# Mutations in a minibinder against ribosomal protein bS6

The target was small ribosomal subunit protein bS6 from *Caldisericum exile*.

Target sequence: MNYYEVLYIVSANLSDEERAALVSKFHEFVERNGGSLRSETEWGLKTLAYPILKQDRGYYFLAYINLPASAVKDLYYFFRVTDGFLRAMVVKKEEKKVESTPKETEVKEEPTEQSEEVQENV

Starting binder: SDEDEELYLEIIKAFAEAGAEDEAVEFFVNSAKQPEDEEEKERAVKAYVKAMSEFFSKETVEKFIKEVQ

Computed backbone of the complex, before any changes:
């Protein structure tokens, strides 16, 4: 079980209802694949740096999720095949405590959490 | 690919508009470290630097370069 930051962009051409439905589909996908939503922030409508599918604008979301590493490729596939998602980027995020219930390996890359910015240990 | 570069620019621009340059550095440092292949990592770093240079200060770009090493 890993911690991920997910930034995804939804078509600006969708209605509010259609956009909410896509966001719900993403959350349901995460739950169905053994993950959970921690939080999500809507950054809103923004001008794209480059047009995607001839669109100048996109609706931006930043989500924080728990998801098994084995499901990350399926998540990228979900974003690719589901109409209305323009782009997505999934980045593994480190946390001082790894939320793995069965104590696995990828545990404890401790050095990554020693930054002054994150003063949660010693 | 050209599509990947467009994506990085989209995301970096979004971080810049949110006033979150430090968060962007962390995001892309983490992303650049995920490939196991050193050549893939180097290509990612180069692409991220190129994209960051469009929207972030030179100081922030240099911070990213130092932290991804």
């Amino acid at each position: 079980m890993n911690y991920y930051e997910v930034l995804y962009i939804v078509s600006a051409n969708l209605s509010d209802e259609e956009r909410a439905a896509l966001v719900s589909k993403f959350h349901e996908f995460v739950e169905r694949n053994g993950g959970s939503l921690r939080s999500e922030t809507e950054w809103g409508l923004k001008t794209l740096a480059y047009p995607i599918l001839k669109q100048d604008r996109g609706y931006y979301f930043l989500a924080y999720i728990n998801l098994p590493a084995s499901a990350v490729k399926d998540l990228y596939y979900f974003f690719r095949v589901t109409d209305g998602f323009l782009r997505a980027m999934v980045v593994k995020k480190e946390e001082k405590k790894v939320e793995s219930t069965p104590k696995e390996t990828e545990v404890k890359e401790e050095p990554t959490e020693q930054s002054e910015e994150v003063q949660e240990n010693v | 690919s050209d599509e990947d570069e467009e994506l990085y620019l989209e995301i970096i621009k979004a971080f810049a508009e949110a006033g979150a340059e430090d968060e962007a550095v962390e995001f892309f440092v983490n992303s650049a470290k995920q490939p196991e292949d050193e050549e893939e990592k180097e290509r990612a770093v180069k692409a991220y630097v190129k994209a960051m240079s469009e929207f972030f200060s030179k100081e922030t770009v240099e911070k990213f370069i130092k932290e991804v090493q």

All structures and effects described here were computed, not measured, and may not reflect real binding.

## Glu3→Ala/Ala14→Gln

The binder bearing Glu3→Ala/Ala14→Gln was predicted to engage the target less tightly than its parent, the starting design. Neither could be placed reliably on the target, so contacts could not explain the effect of these helix 1 mutations.

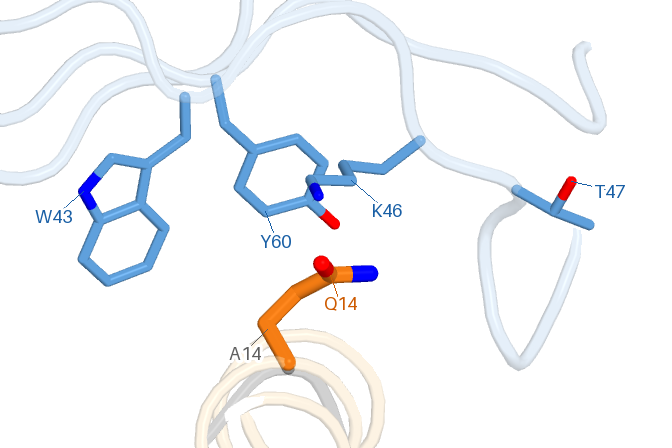
Ala14→Gln near target Trp43, Lys46 and Tyr60, with the parent overlaid on the variant's pose (old side chain gray, new orange, target residues blue). Here and below, any dashes link polar atoms that lie close in one sampled model; the discussion ignores those that don't recur across predictions.

## Glu10→Leu/Gln34→Ile

After Glu10→Leu/Gln34→Ile, the modelled binder held the target more loosely than the parent. Making these helix 1 and helix 2 positions hydrophobic left the binding mode undefined, and the starting design was retained.

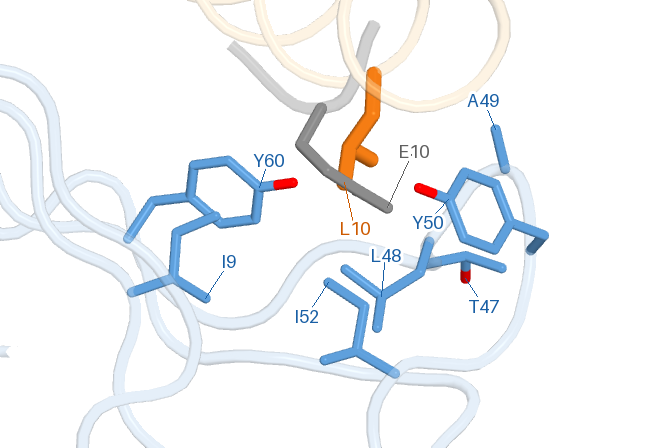
Glu10→Leu near target Leu48, Ala49 and Tyr50.

## Ala18→Lys/Glu54→Met

Ala18→Lys/Glu54→Met brought a large predicted gain in complex formation and became the parent. A defined pose emerged, with Lys18 of helix 1 against target Trp43, plausibly through its long aliphatic stem. Met54 in helix 3 made no consistent target contact, although an indirect contribution remained possible.

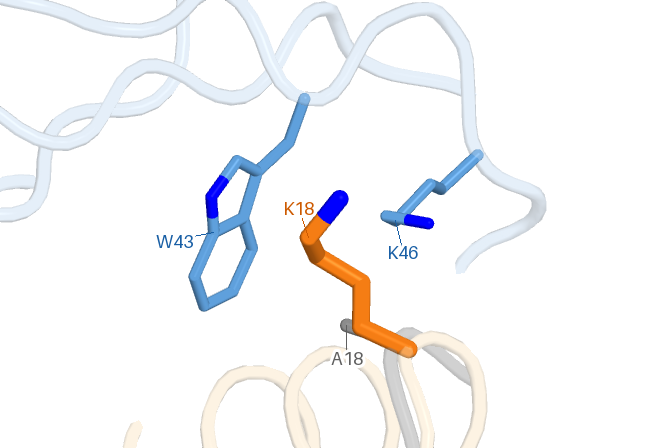
Ala18→Lys with target Trp43 and Lys46.

## Glu6→Asn/Phe27→Tyr

For Glu6→Asn/Phe27→Tyr, the computed result was a large loss of binding. Binder residue 6 still touched target Tyr50. In helix 2, Tyr27 kept the phenylalanine's contacts with target Glu5, Met89 and Val91 and added a hydrogen bond to the Met89 backbone. These contacts did not explain the loss.

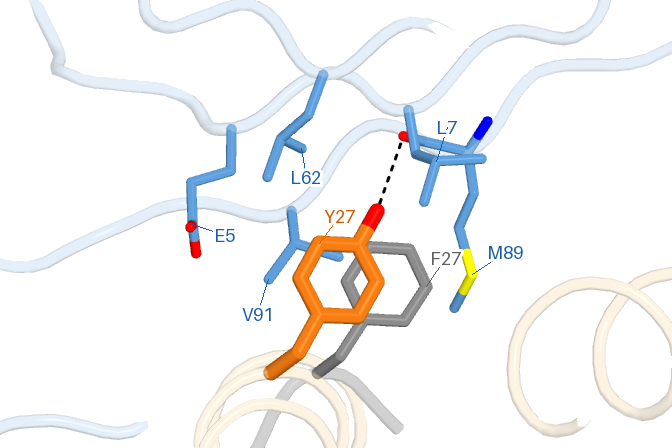
Phe27→Tyr among target Glu5, Met89 and Val91.

## Leu7→Phe/Glu10→Asp/Glu26→Asp

Given Leu7→Phe/Glu10→Asp/Glu26→Asp, the variant was expected to far surpass the parent in binding, and replaced it. In helix 1, Leu7 had touched only target Arg87, whereas Phe7 also reached Ile9, Ala88 and Met89, suggesting better hydrophobic coverage. Asp10 preserved hydrogen bonds to the backbone of target Ala49 and Tyr50, and its own backbone bonded to target Tyr60.

Asp26 in helix 2 kept a salt bridge to target Lys93 but lay near the like-charged target Glu5. Binder Asp4 gained a salt bridge to target Arg87. No single mutation could be credited.

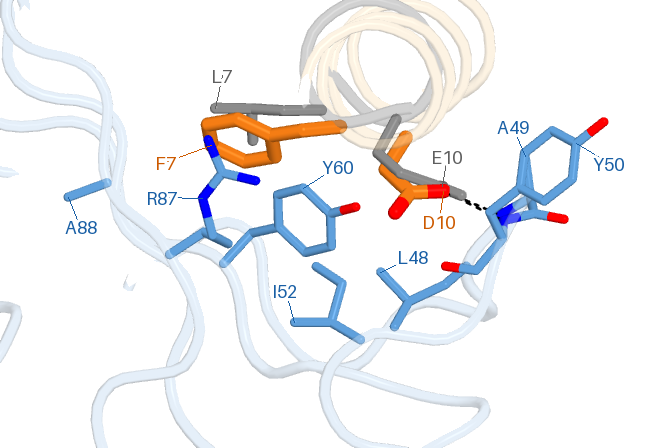
Glu10→Asp and Leu7→Phe with target Ala49, Tyr50, Tyr60, Arg87 and Ala88.

## Lys13→Phe/Lys18→Asp/Phe27→Ile

The binder bearing Lys13→Phe/Lys18→Asp/Phe27→Ile was predicted to engage far less tightly than the parent, and had no reliable pose. Lys13 had hydrogen-bonded to the backbone of target Thr47, Lys18 had rested on target Trp43 and Lys46, and Phe27 had covered target Glu5, Leu7, Met89 and Val91. Disturbing any of these sites could have been responsible.

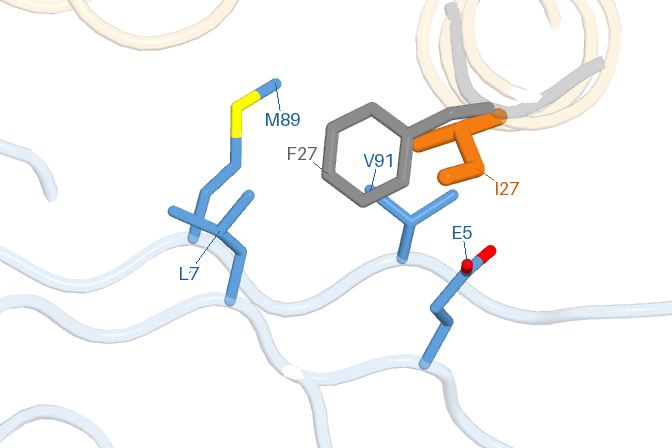
Phe27→Ile near target Leu7, Met89 and Val91, with the variant overlaid on the parent's pose.

## Phe27→Trp/Asn30→Trp

After Phe27→Trp/Asn30→Trp, the modelled hold was much looser, and the pose became uncertain. Asn30 had only grazed target Val91, Lys92 and Lys93. Two bulky indoles on helix 2 may have crowded a surface that accommodated Phe27.

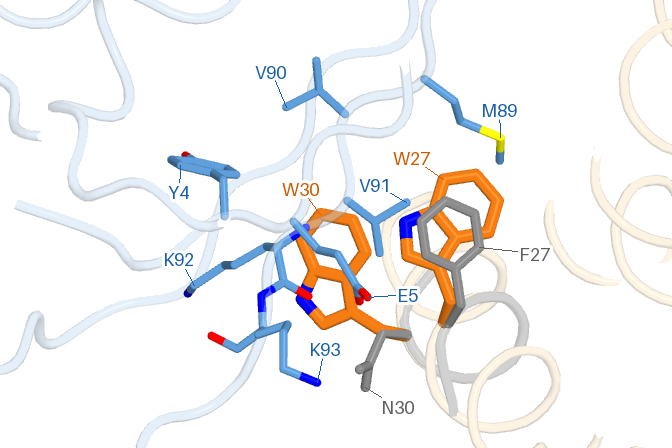
Phe27→Trp/Asn30→Trp near target Met89, Val91 and Lys93, with the variant overlaid on the parent's pose.

## Glu6→Asp/Lys18→Tyr

Glu6→Asp/Lys18→Tyr caused a large predicted loss in complex formation. Asp6 stayed against target Tyr50, while Tyr18 kept target Trp43 but lost Lys46. Binder Ala14 and Glu17 also lost their packing and salt bridge, respectively, with that lysine, suggesting that this end of helix 1 had loosened.

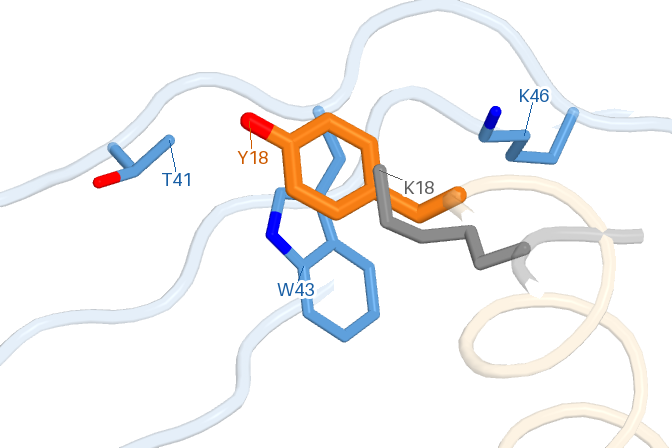
Lys18→Tyr with target Trp43 and Lys46.

## Glu6→Tyr/Gln34→Asn

For Glu6→Tyr/Gln34→Asn, the computed result was a loss of binding. Tyr6 still met target Tyr50, and Asn34 rested on target Lys92, which Gln34 had only brushed. However, the pose shifted, and binder Asp10 lost its packing and hydrogen bond with target Tyr50, perhaps outweighing the new contacts.

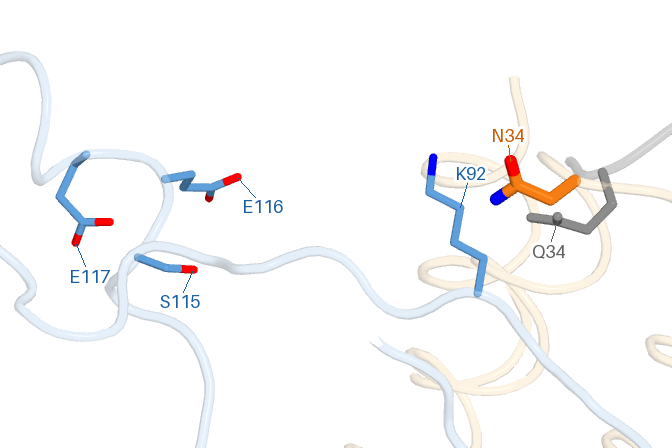
Gln34→Asn near target Lys92 and Glu117.

## Lys18→Glu/Ala20→Leu

Given Lys18→Glu/Ala20→Leu, the variant was expected to bind better than the parent and was carried forward. Glu18 kept the packing against target Trp43 and Lys46 and replaced a like-charge pairing with a salt bridge to Lys46. In the adjoining binder loop, Leu20 reached target Trp43, which alanine had not steadily touched. Either change could have helped.

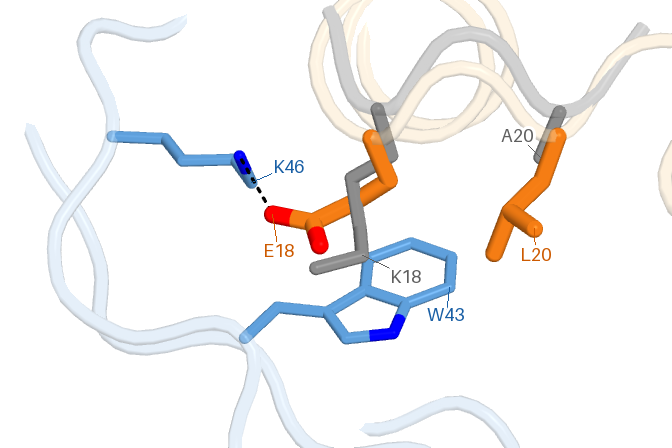
Lys18→Glu/Ala20→Leu with target Trp43 and Lys46.

## Phe7→Leu/Ala14→Gln

The binder bearing Phe7→Leu/Ala14→Gln was predicted to engage far less tightly than the parent. Binder Leu7 retained only target Arg87, giving up Ile9, Ala88 and Met89. Gln14 added a hydrogen bond to the backbone of target Thr47, but binder Asp10 lost its bond to target Tyr60, and Glu17 its salt bridge. The larger residue 14 may have displaced helix 1.

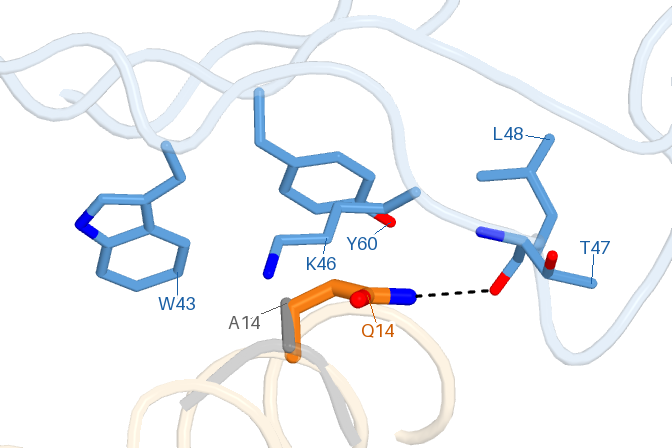
Ala14→Gln among target Trp43, Lys46, Thr47 and Tyr60.

## Leu9→Ala/Ser31→Ala

After Leu9→Ala/Ser31→Ala, the modelled binder held on more tightly and became the parent. The alanines kept the existing contacts, Ala9 with target Tyr50 and Ala31 with target Val91, and binder Met54 now reached Tyr50. Trimming residue 9 may have made room for the methionine, while Ala31 offered valine a less polar, more helix-favoring neighbor.

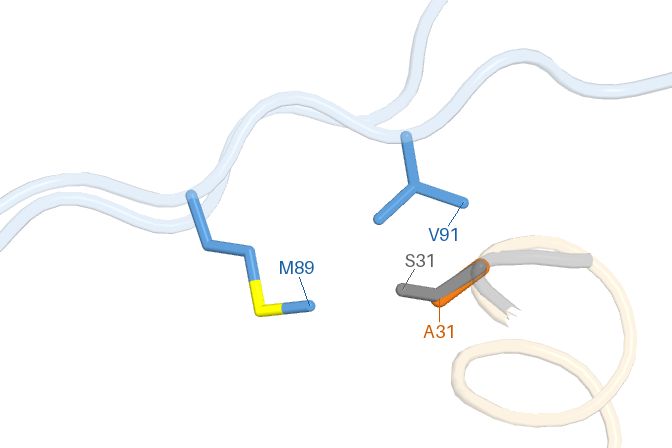
Ser31→Ala with target Met89 and Val91.

## Ala14→Val/Phe28→Ala

Ala14→Val/Phe28→Ala produced a large predicted loss in complex formation. Shortening binder residue 28 in helix 2 removed its contact with target Met89. Val14 still touched target Trp43, Lys46 and Tyr60, but binder Asp10 lost Tyr50 packing and its Tyr60 bond. As with glutamine, this suggested little spare room at position 14.

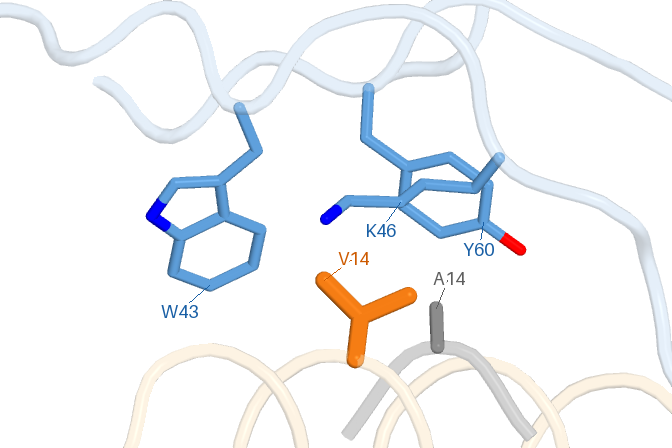
Ala14→Val among target Trp43, Lys46 and Tyr60.

## Phe15→Ser/Glu18→Arg

For Phe15→Ser/Glu18→Arg, the computed result was a large loss of binding. Ser15 no longer reached target Leu7, and binder Ile11 and Phe28 lost target Met89. Arg18 hydrogen-bonded to the backbone of target Trp43 but forfeited the Lys46 salt bridge. Reduced hydrophobic packing and charge reversal were both plausible causes.

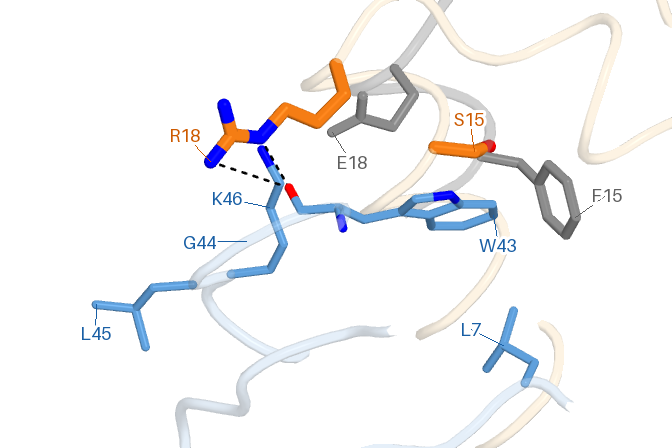
Phe15→Ser/Glu18→Arg with target Leu7, Trp43 and Lys46.

## Lys13→Leu/Ala31→Leu

Given Lys13→Leu/Ala31→Leu, the variant was expected to roughly equal the parent in binding, and was not adopted. Leu13 kept target Ala49 but lost the hydrogen bond to Thr47. Leu31 reached target Met89 as well as Val91, while binder Phe28 lost Met89, apparently trading one hydrophobic contact for another.

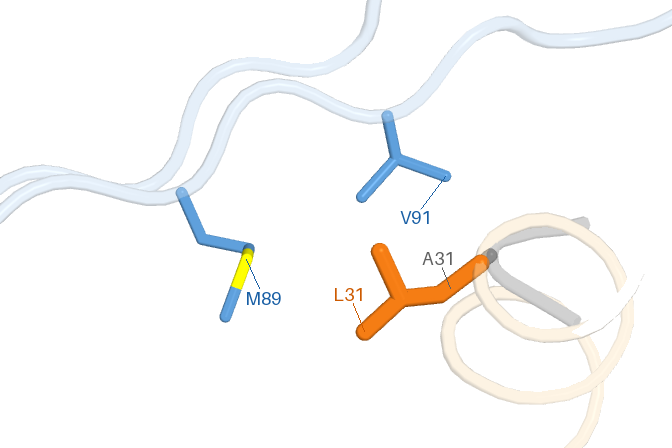
Ala31→Leu with target Met89 and Val91.

## Tyr8→Asp/Ala31→Lys

The binder bearing Tyr8→Asp/Ala31→Lys was predicted to engage far less tightly than the parent. Tyr8 in helix 1 had packed against target Met89, which Asp8 scarcely reached, and Lys31 lay against Met89 and Val91. Charges beside this nonpolar patch were probably unfavorable. Binder Ala9 and Asp10 also lost target Tyr50.

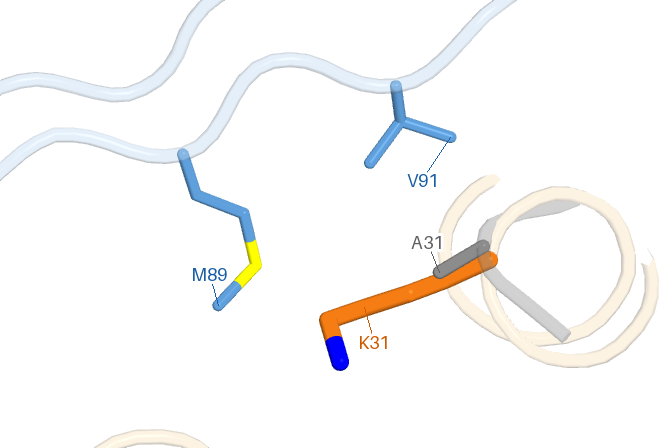
Ala31→Lys with target Met89 and Val91.

## Asp10→Ser/Glu18→Gln

After Asp10→Ser/Glu18→Gln, the modelled binder held on about as tightly as the parent, which was retained. Ser10 kept hydrogen bonds to target Ala49 and Tyr60 but lost Tyr50, while binder Phe55 gained target Ala49. Gln18 replaced the salt bridge to target Lys46 with a hydrogen bond. Neither negative charge therefore appeared essential.

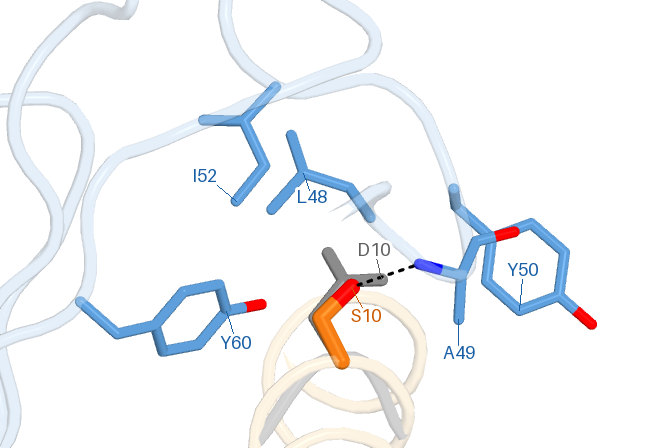
Asp10→Ser with target Ala49, Tyr50 and Tyr60.

## Overall best design

The best design was the Leu9→Ala/Ser31→Ala variant, which also carried Leu7→Phe, Glu10→Asp, Ala18→Glu, Ala20→Leu, Glu26→Asp and Glu54→Met. It had a confidently modelled interface and far better predicted binding than the starting design.

Final sequence: SDEDEEFYADIIKAFAEEGLEDEAVDFFVNAAKQPEDEEEKERAVKAYVKAMSMFFSKETVEKFIKEVQ

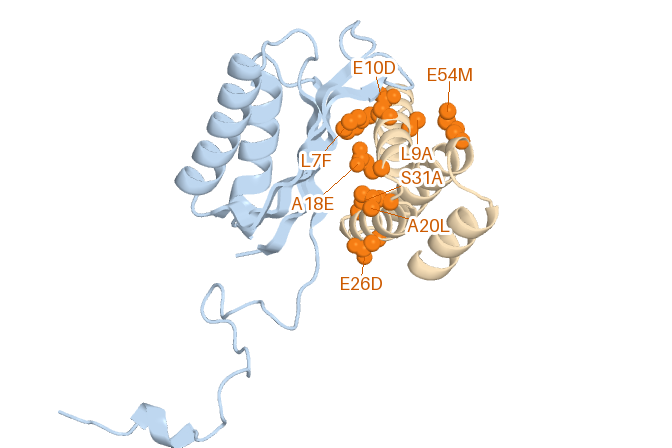
The final complex, with the target pale blue, the binder pale orange and side chains differing from the start as orange spheres.

## What the predictions favored

Because mutations were tested in groups, these preferences remained inferences. The predictions favored hydrophobic coverage of the target's strands at Leu7, Ile9, Met89 and Val91, supplied by binder Phe7, Tyr8, Ile11, Phe15, Phe27 and Phe28. Every variant that replaced one of those aromatics fared much worse. Binder position 31 suited alanine and tolerated leucine.

At the target's Leu48–Tyr50 loop, the predictions favored a short hydrogen-bonding side chain at binder position 10, with Ala9 and Met54 against Tyr50. Around target Trp43 and Lys46, they favored a small Ala14, glutamate or glutamine at 18, and a hydrophobic Leu20. Binder Asp4, Glu17 and Asp26 complemented target Arg87, Lys46 and Lys93, respectively.

Changes to avoid, by the same predictions, were enlarging Ala14, replacing Phe27 even with another aromatic, altering Glu6, and introducing charges beside target Met89.